# Editing a minibinder against a TlpA family disulfide reductase

The target is a TlpA family protein disulfide reductase from Gammaproteobacteria, possibly a single domain of it: MRRFKTRLSLVAKTLGLLLIALGTVKADQLPSALKSFEGRIVYVDFWASWCSPCRRAVPWLNAMQRKYGNSAFTIVGVNLDEDRNAANAFLGEHAVAYPVVFDPSGELARYFEIKGMPSTIILDTAGKELARHVGFFTDKTDHYEKTIQAVLAAQ

The starting design is a 63-residue minibinder: QLTMFERFKRFYKREYRRNGGRISAKTLLQRFADDEDDDELEKYFAELYLFARDNFDDFDFDD

A model of the two together, with the target as the first chain:
Amino acid sequence: MRRFKTRLSLVAKTLGLLLIALGTVKADQLPSALKSFEGRIVYVDFWASWCSPCRRAVPWLNAMQRKYGNSAFTIVGVNLDEDRNAANAFLGEHAVAYPVVFDPSGELARYFEIKGMPSTIILDTAGKELARHVGFFTDKTDHYEKTIQAVLAAQ
Amino acid sequence: QLTMFERFKRFYKREYRRNGGRISAKTLLQRFADDEDDDELEKYFAELYLFARDNFDDFDFDD
């Protein structure tokens, strides 16, 4: 019994060290939930169905996906709703026309340290954060688009 | 002078007792937003929502 517990404790310590090592490289890699977008610039929009200002961003995000979306760039909506039915109702009602990743556990939101909503993060082709902003203001949409253009031009 | 989180915790504790512990984090945050008169509230939406979810089942705000 004591030797078995000691060996299990040693294995647990080894696994803990591995997790620490993985944590030290997460700033340079896409989280697993975003890996299908690897190799593209990713414009991430964090939202929930109960978030009124998040709705205002949808027409503009659809337009940006239509204008810039290709093999090198994509909008990705990250949804924080616990209730998938609420998230799906929002997606249909507001005609969301870009990829959506569901984050009901909040793991992605915590990984990126998202505090407010809506929140935007722009990731490079390797998943490194290039820019972020909080909120969506219709009088700033030219600025938001210029940021997309600048990031694409730097490729 | 109470922080946004201190105001939210007091509101949640009151609403939780009032509703017999049967209130969702979504509903709680929506009610807090309706009751709160603070233009900066959107800056906390994700944090408050996730805080309520993490503490929903076994809630003691004094710990």

The site on the target is mostly loops, around Trp50 and Cys51, Leu80 to Glu82, Pro104 to Gly106, Ile114 to Met117, and Gly135 and Phe137. Helices contribute Pro53, Ala109 and Arg110, and a strand adds Val134. All structures and binding outcomes here come from computation, not from measurement.

Each variant is made from the current lead, the best design so far, and compared with it. The first lead is the starting design, which cannot be placed on the target with confidence.

## Binder helices 2 and 3

The first variant changes Glu47 to Trp and Leu50 to Glu, both in helix 3, and is expected to be a weaker binder. Neither it nor the starting design has a dependable placement, so contacts cannot explain the difference. Both edits are dropped.

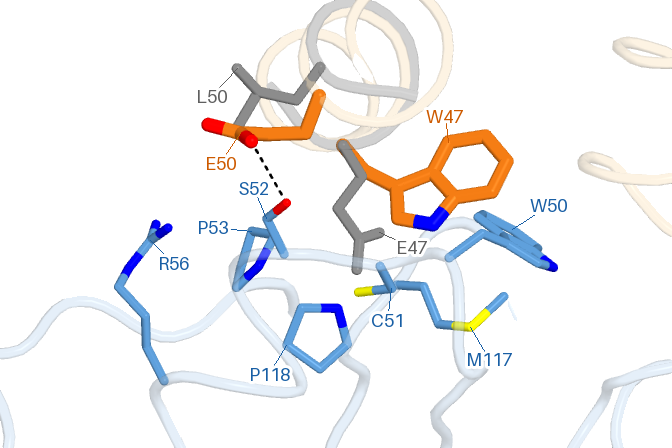
Glu47 to Trp and Leu50 to Glu near target Trp50, Pro53 and Met117, with the old binder laid onto the new pose, old side chains in gray, new ones in orange and target residues in blue. Throughout, dashed lines are the polar contacts of just the one model drawn; the text counts only contacts that most of the models share.

Lys26 to Ala, in helix 2, gives a large predicted gain. The binder now has a well-defined position, with Ala26 resting against target Trp50. A long, charged lysine may have kept the helix away from the indole ring, whereas a methyl group allows a close approach. This variant becomes the current lead.

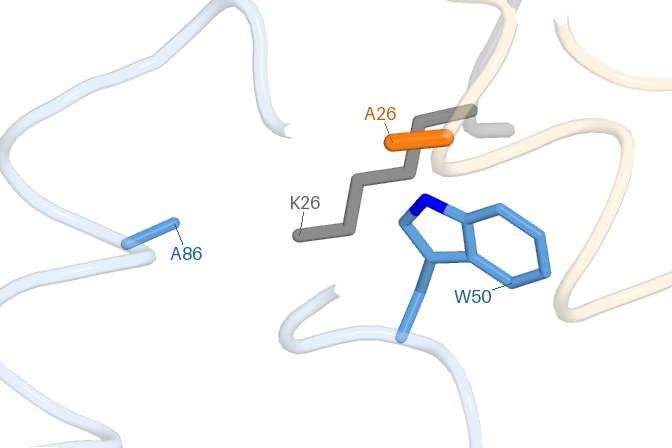
Lys26 to Ala, with target Trp50 and Ala86.

With Leu29 to Gln, one turn further along, the modelled interface deteriorates sharply. Leu29 also lies against target Trp50, and with glutamine the binder's position becomes uncertain. A polar amide is probably a poor substitute for hydrocarbon against that ring. Leucine stays.

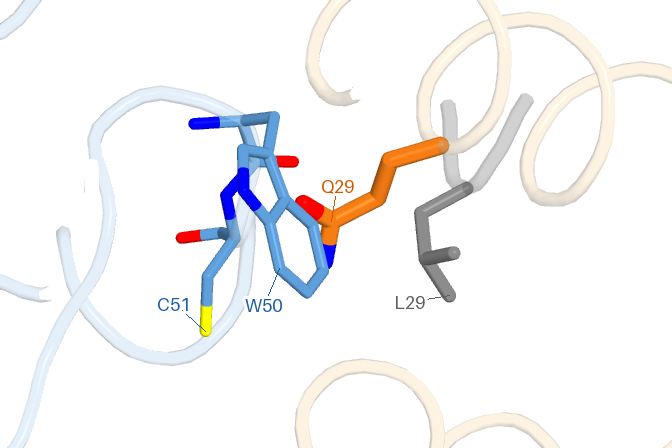
Leu29 to Gln near target Trp50 and Cys51, with the variant laid onto the earlier design's pose.

Phe45 to Trp, in helix 3, brings a large predicted loss. Phe45 nestles against target Trp50, Pro53 and Met117, while the variant has no reliable binding mode. The larger double ring may be hard to fit among these neighbours, and the edit is discarded.

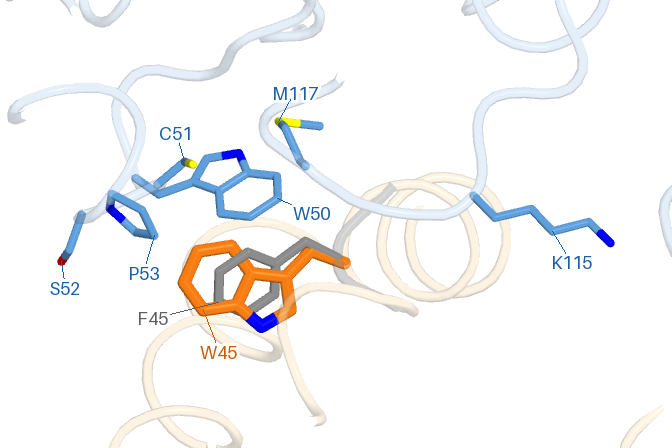
Phe45 to Trp, with target Trp50, Cys51, Pro53 and Met117.

## Charged positions along helix 3

Changing Asp54 to Tyr is expected to make a much weaker binder. Asp54 forms a salt bridge with target Arg110, which a neutral tyrosine cannot replace, and the variant no longer docks convincingly. That charge pair may help locate this end of the helix, so aspartate is retained.

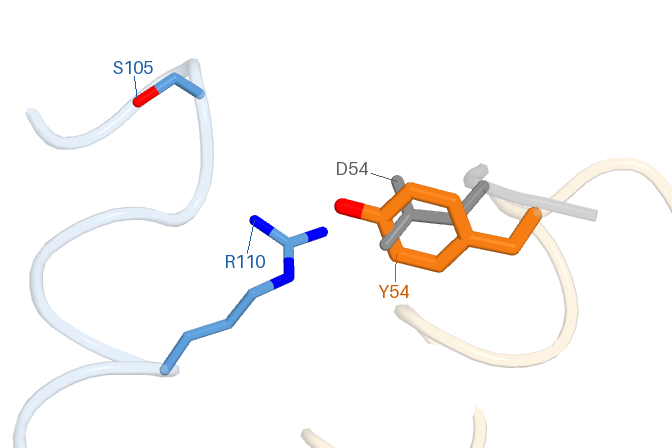
Asp54 to Tyr near target Ser105 and Arg110, with the variant laid onto the earlier design's pose.

For Arg53 to Ser, the result is a large predicted loss. The arginine lies along target Glu82 and Ser105, forms a salt bridge with Glu82, and hydrogen-bonds to the backbone of Pro104 and Ser105. Serine manages only a hydrogen bond to Glu82. It seems to lack the reach and charge needed to engage both loops, and is not kept.

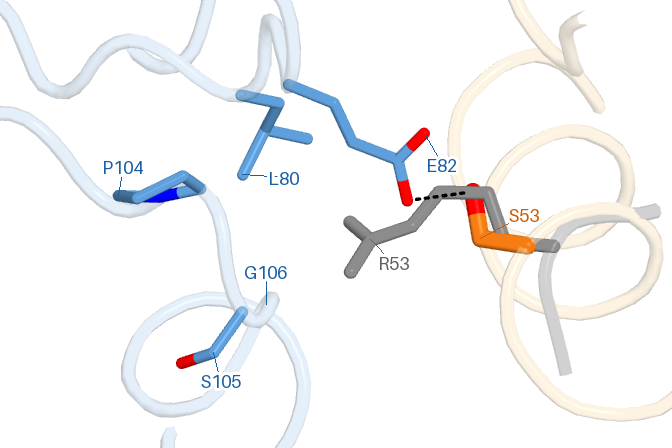
Arg53 to Ser, with target Glu82, Pro104 and Ser105.

The next variant combines Glu42 to Val with Arg53 to Lys, and the modelled interface improves. Val42 keeps the backbone hydrogen bond to target Met117 but gives up the glutamate's contact with Pro53. Lys53 preserves the packing and salt bridge with target Glu82 and the bond to the Pro104 backbone, while losing Ser105.

These contacts do not explain the gain, and neither edit can be credited alone. Still, lysine retains the long, positive side chain that serine lacked. Both edits enter the current lead.

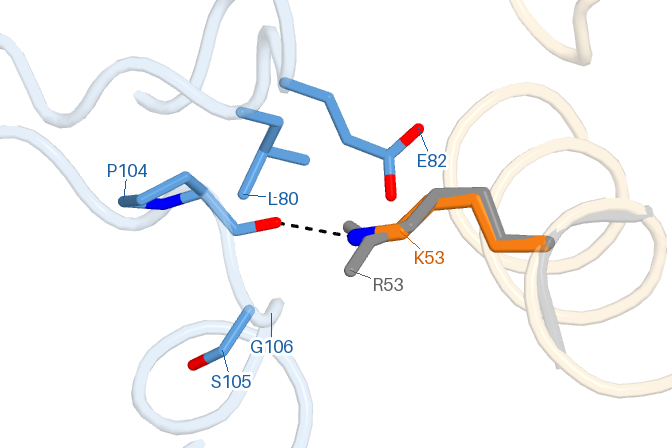
Arg53 to Lys, with target Glu82, Pro104 and Ser105.

## Side chains around the middle of the site

Tyr44 to Phe is expected to weaken binding greatly. Tyr44 only grazes target Lys115 and Gly116, yet removing its hydroxyl leaves the binder without a dependable placement. Such light contact does not account for so large an effect. Tyrosine remains.

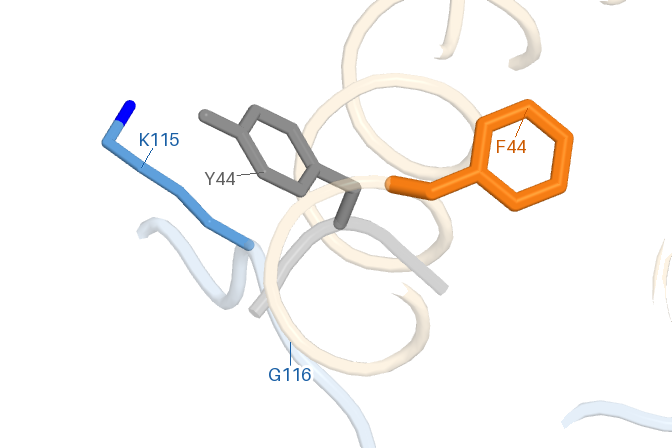
Tyr44 to Phe near target Lys115 and Gly116, with the variant laid onto the earlier design's pose.

When Leu50 changes to Gln, the modelled interface deteriorates badly. The binder's Leu50 leans on target Arg110, and with glutamine the docking becomes uncertain. Arginine has a hydrocarbon stem beneath its charged tip, which may favor a nonpolar partner. The earlier loss with Glu50 fits this idea, though that variant carried another edit too. The lead keeps leucine.

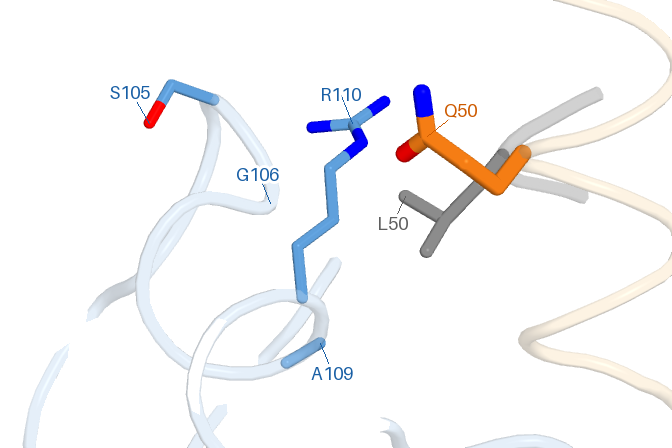
Leu50 to Gln near target Ala109 and Arg110, with the variant laid onto the earlier design's pose.

Back in helix 2, Ala26 to Val produces a large predicted loss. Alanine sits against target Trp50, but neither valine nor the original lysine gives a clear binding mode. Since valine is nonpolar, removing charge is apparently not enough: the position probably needs a small side chain. Valine is also less comfortable in a helix. Alanine stays.

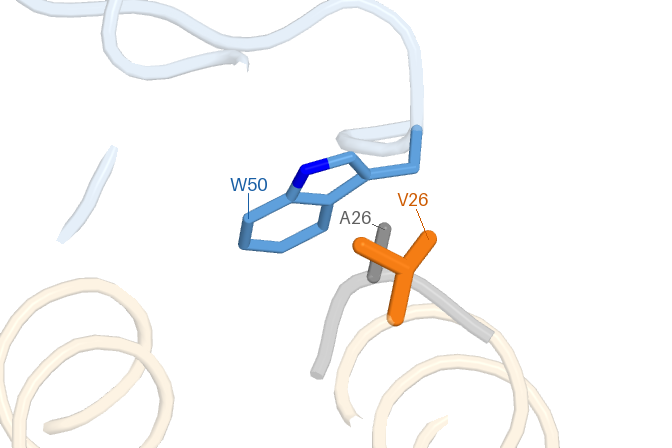
Ala26 to Val, with target Trp50.

Phe45 to Trp, now tried in the lead carrying Val42 and Lys53, is expected to be a weaker binder. This time the complex stays well defined. Trp45 retains target Trp50 and Pro53, trades Met117 for Cys51, and adds a backbone hydrogen bond with Lys115. Elsewhere, binder Tyr49 loses its hydrogen bond to the backbone of target Glu82. The bulky ring may shift the helix enough to offset its new contacts, and it is again rejected.

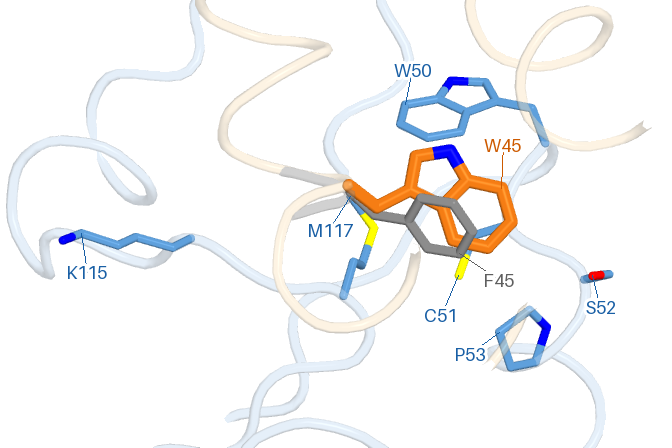
Phe45 to Trp, with target Trp50, Cys51, Pro53, Lys115 and Met117.

## The target loop from Ile114 to Met117

Glu47 to Leu leads to a large predicted loss. Glu47 engages target Lys115 through a backbone hydrogen bond, packing and a salt bridge. Leucine cannot pair with the charge, and the variant has no trustworthy placement. Glutamate is kept.

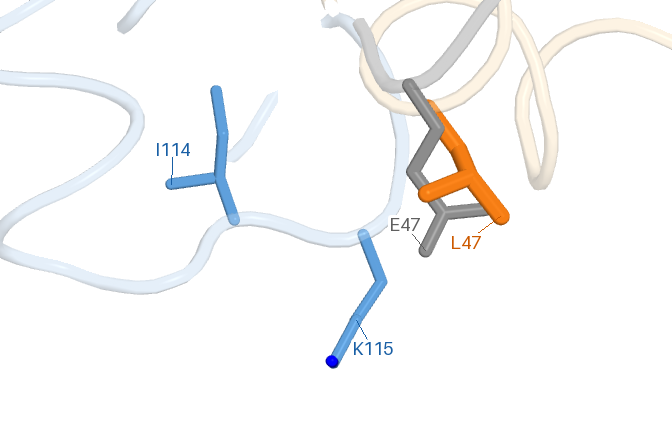
Glu47 to Leu, with target Ile114 and Lys115.

With Glu47 to Arg, the modelled interface deteriorates, though less severely. Arginine maintains the backbone bond and packing with target Lys115, but the salt bridge disappears, as does the bond from binder Tyr49 to the target Glu82 backbone. Together, the two variants suggest that a flexible, polar side chain suits this position better than leucine, and that a negative one is preferable beside the lysine. The current lead is unchanged.

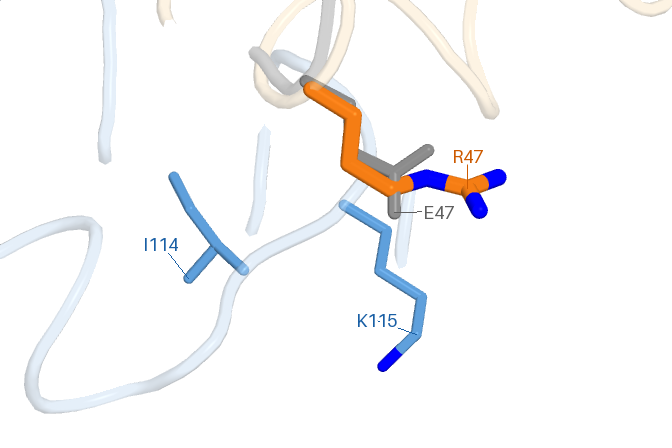
Glu47 to Arg, with target Ile114 and Lys115.

A variant pairing Leu29 to Asp with Ala46 to Leu is expected to be a far weaker binder. In the lead, Leu29 touches target Trp50, while Ala46 tucks against Ile114, Lys115 and Gly116 and shares a backbone hydrogen bond with Lys115. The variant cannot be placed reliably. Charge beside the indole, crowding at the loop, or both could be responsible, and neither edit is kept.

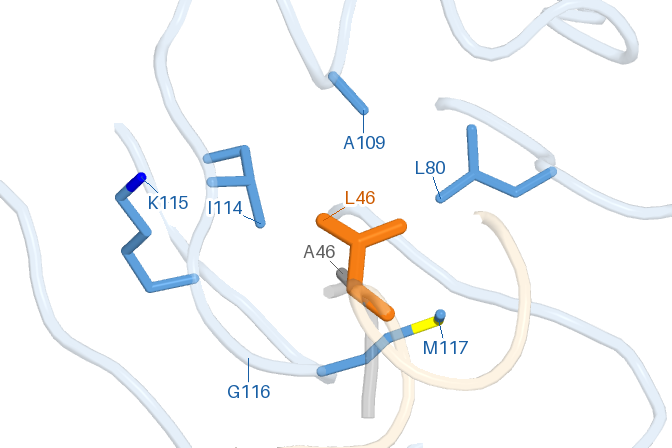
Ala46 to Leu, with target Leu80, Ile114, Lys115 and Gly116.

Val42 to Met together with Ala46 to Arg also gives a large predicted loss. Both original residues make backbone hydrogen bonds to the target loop, Val42 with Met117 and Ala46 with Lys115, and the variant has no settled position. Longer side chains might obstruct this close approach, but their effects cannot be separated. Both are discarded.

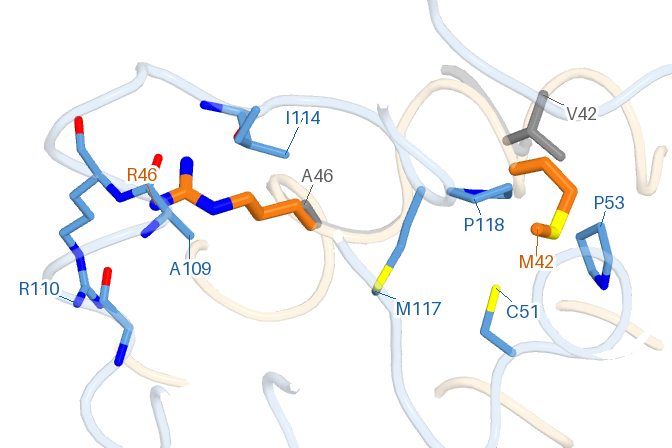
Val42 to Met and Ala46 to Arg near target Pro53, Ile114 and Met117, with the variant laid onto the earlier design's pose.

Ala46 to Asp, made alone, causes a steep predicted loss. Alanine's snug contact with target Ile114 to Gly116 gives way to uncertain docking, so an edit at this position is enough to disrupt the model. Burying a charge may be costly, but limited room is an explanation that also fits the leucine and arginine variants. Alanine remains.

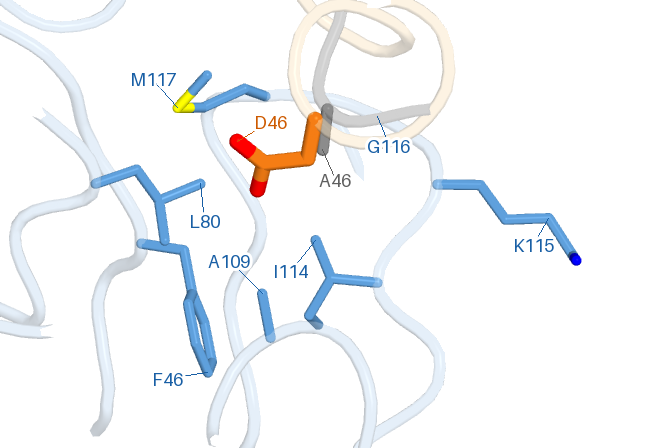
Binder Ala46 to Asp laid onto the earlier design's pose, with target Phe46, Leu80, Ile114 and Lys115.

Phe45 to Met is expected to make a stronger binder. Methionine holds on to target Trp50 and Met117, exchanges Pro53 for Cys51, and gains a backbone hydrogen bond with Lys115. Trp45 also gained that bond and the Cys51 contact, so these alone do not explain the improvement. Unlike tryptophan, methionine keeps Met117 and spares the bond between binder Tyr49 and target Glu82, perhaps because its slim, flexible chain adapts to the space. This variant becomes the current lead.

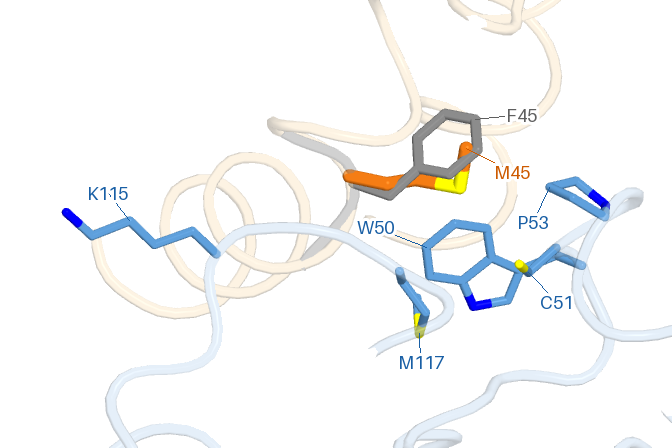
Phe45 to Met, with target Trp50, Cys51, Pro53, Lys115 and Met117.

Lys43 to Asn leaves predicted binding about the same. Either residue makes a backbone hydrogen bond with target Gly116, an interaction that needs no particular side chain. With no clear gain, lysine stays.

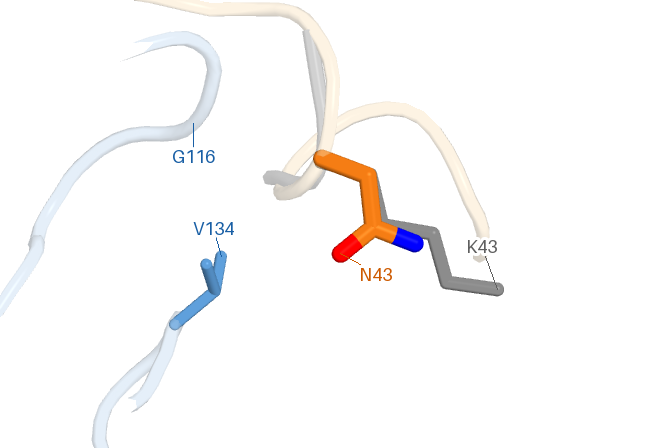
Lys43 to Asn, with target Gly116 and Val134.

Combining Lys43 to Asn with Phe56 to Arg also leaves the modelled interface essentially level. Asn43 again keeps the bond to target Gly116. Phe56 has no lasting contact with the target, whereas Arg56 forms a salt bridge with Glu82. This may add little because binder Lys53 already pairs with that glutamate. Neither edit is adopted.

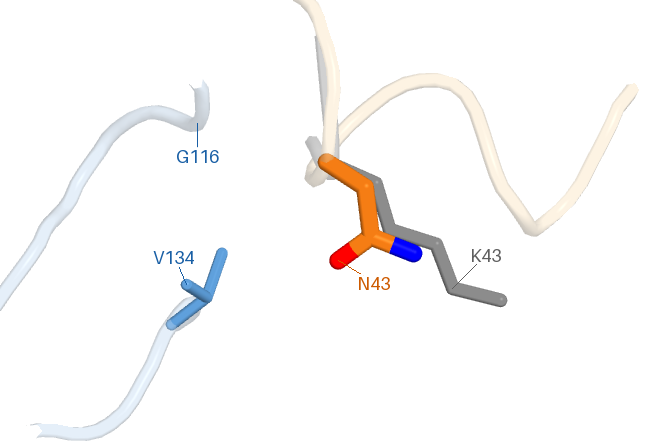
Lys43 to Asn, with target Gly116 and Val134.

## What this target wants from a binder

The best design overall carries Lys26 to Ala, Glu42 to Val, Phe45 to Met and Arg53 to Lys. It has a confidently modelled interface and is expected to bind far more strongly than the starting design.

Its sequence is: QLTMFERFKRFYKREYRRNGGRISAATLLQRFADDEDDDELVKYMAELYLFAKDNFDDFDFDD

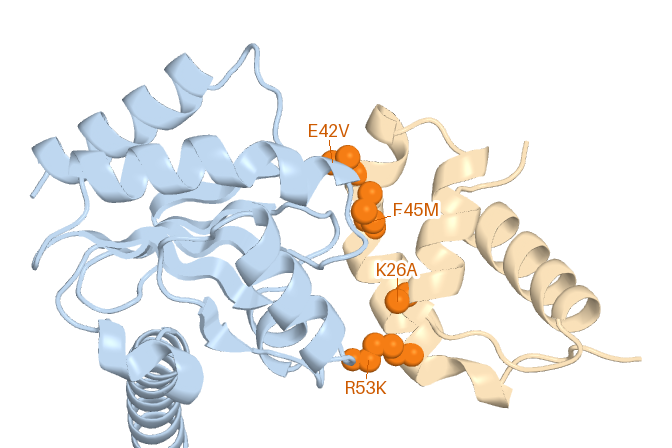
The whole final complex, with the target in pale blue, the binder in pale orange and side chains that differ from the start as orange spheres.

Around target Trp50, the predictions favor nonpolar side chains of the right size: a small Ala26, Leu29, and a flexible Met45 that also reaches target Cys51 and Met117. Binder Tyr49, never edited, touches target Trp50 and Leu80 and hydrogen-bonds to the Leu80 and Glu82 backbone.

Along target Ile114 to Met117, they favor a close approach, with backbone hydrogen bonds from binder positions 42, 43, 45, 46 and 47. Val42 also touches target Val134, and position 43 accepts lysine or asparagine. Position 46 does best as alanine and 47 as glutamate, although the salt bridge from Glu47 to target Lys115 is not seen in the final model. Tyr44 is preferred over phenylalanine for reasons the contacts leave open.

Further along helix 3, the predictions favor a long, positive residue at 53 for target Glu82 and Pro104, with a nonpolar Leu50 and a negative Asp54 against target Arg110. They argue against added bulk at 26, 45 and 46, polar replacements at 29 and 50, and removing the charges at 47, 53 and 54.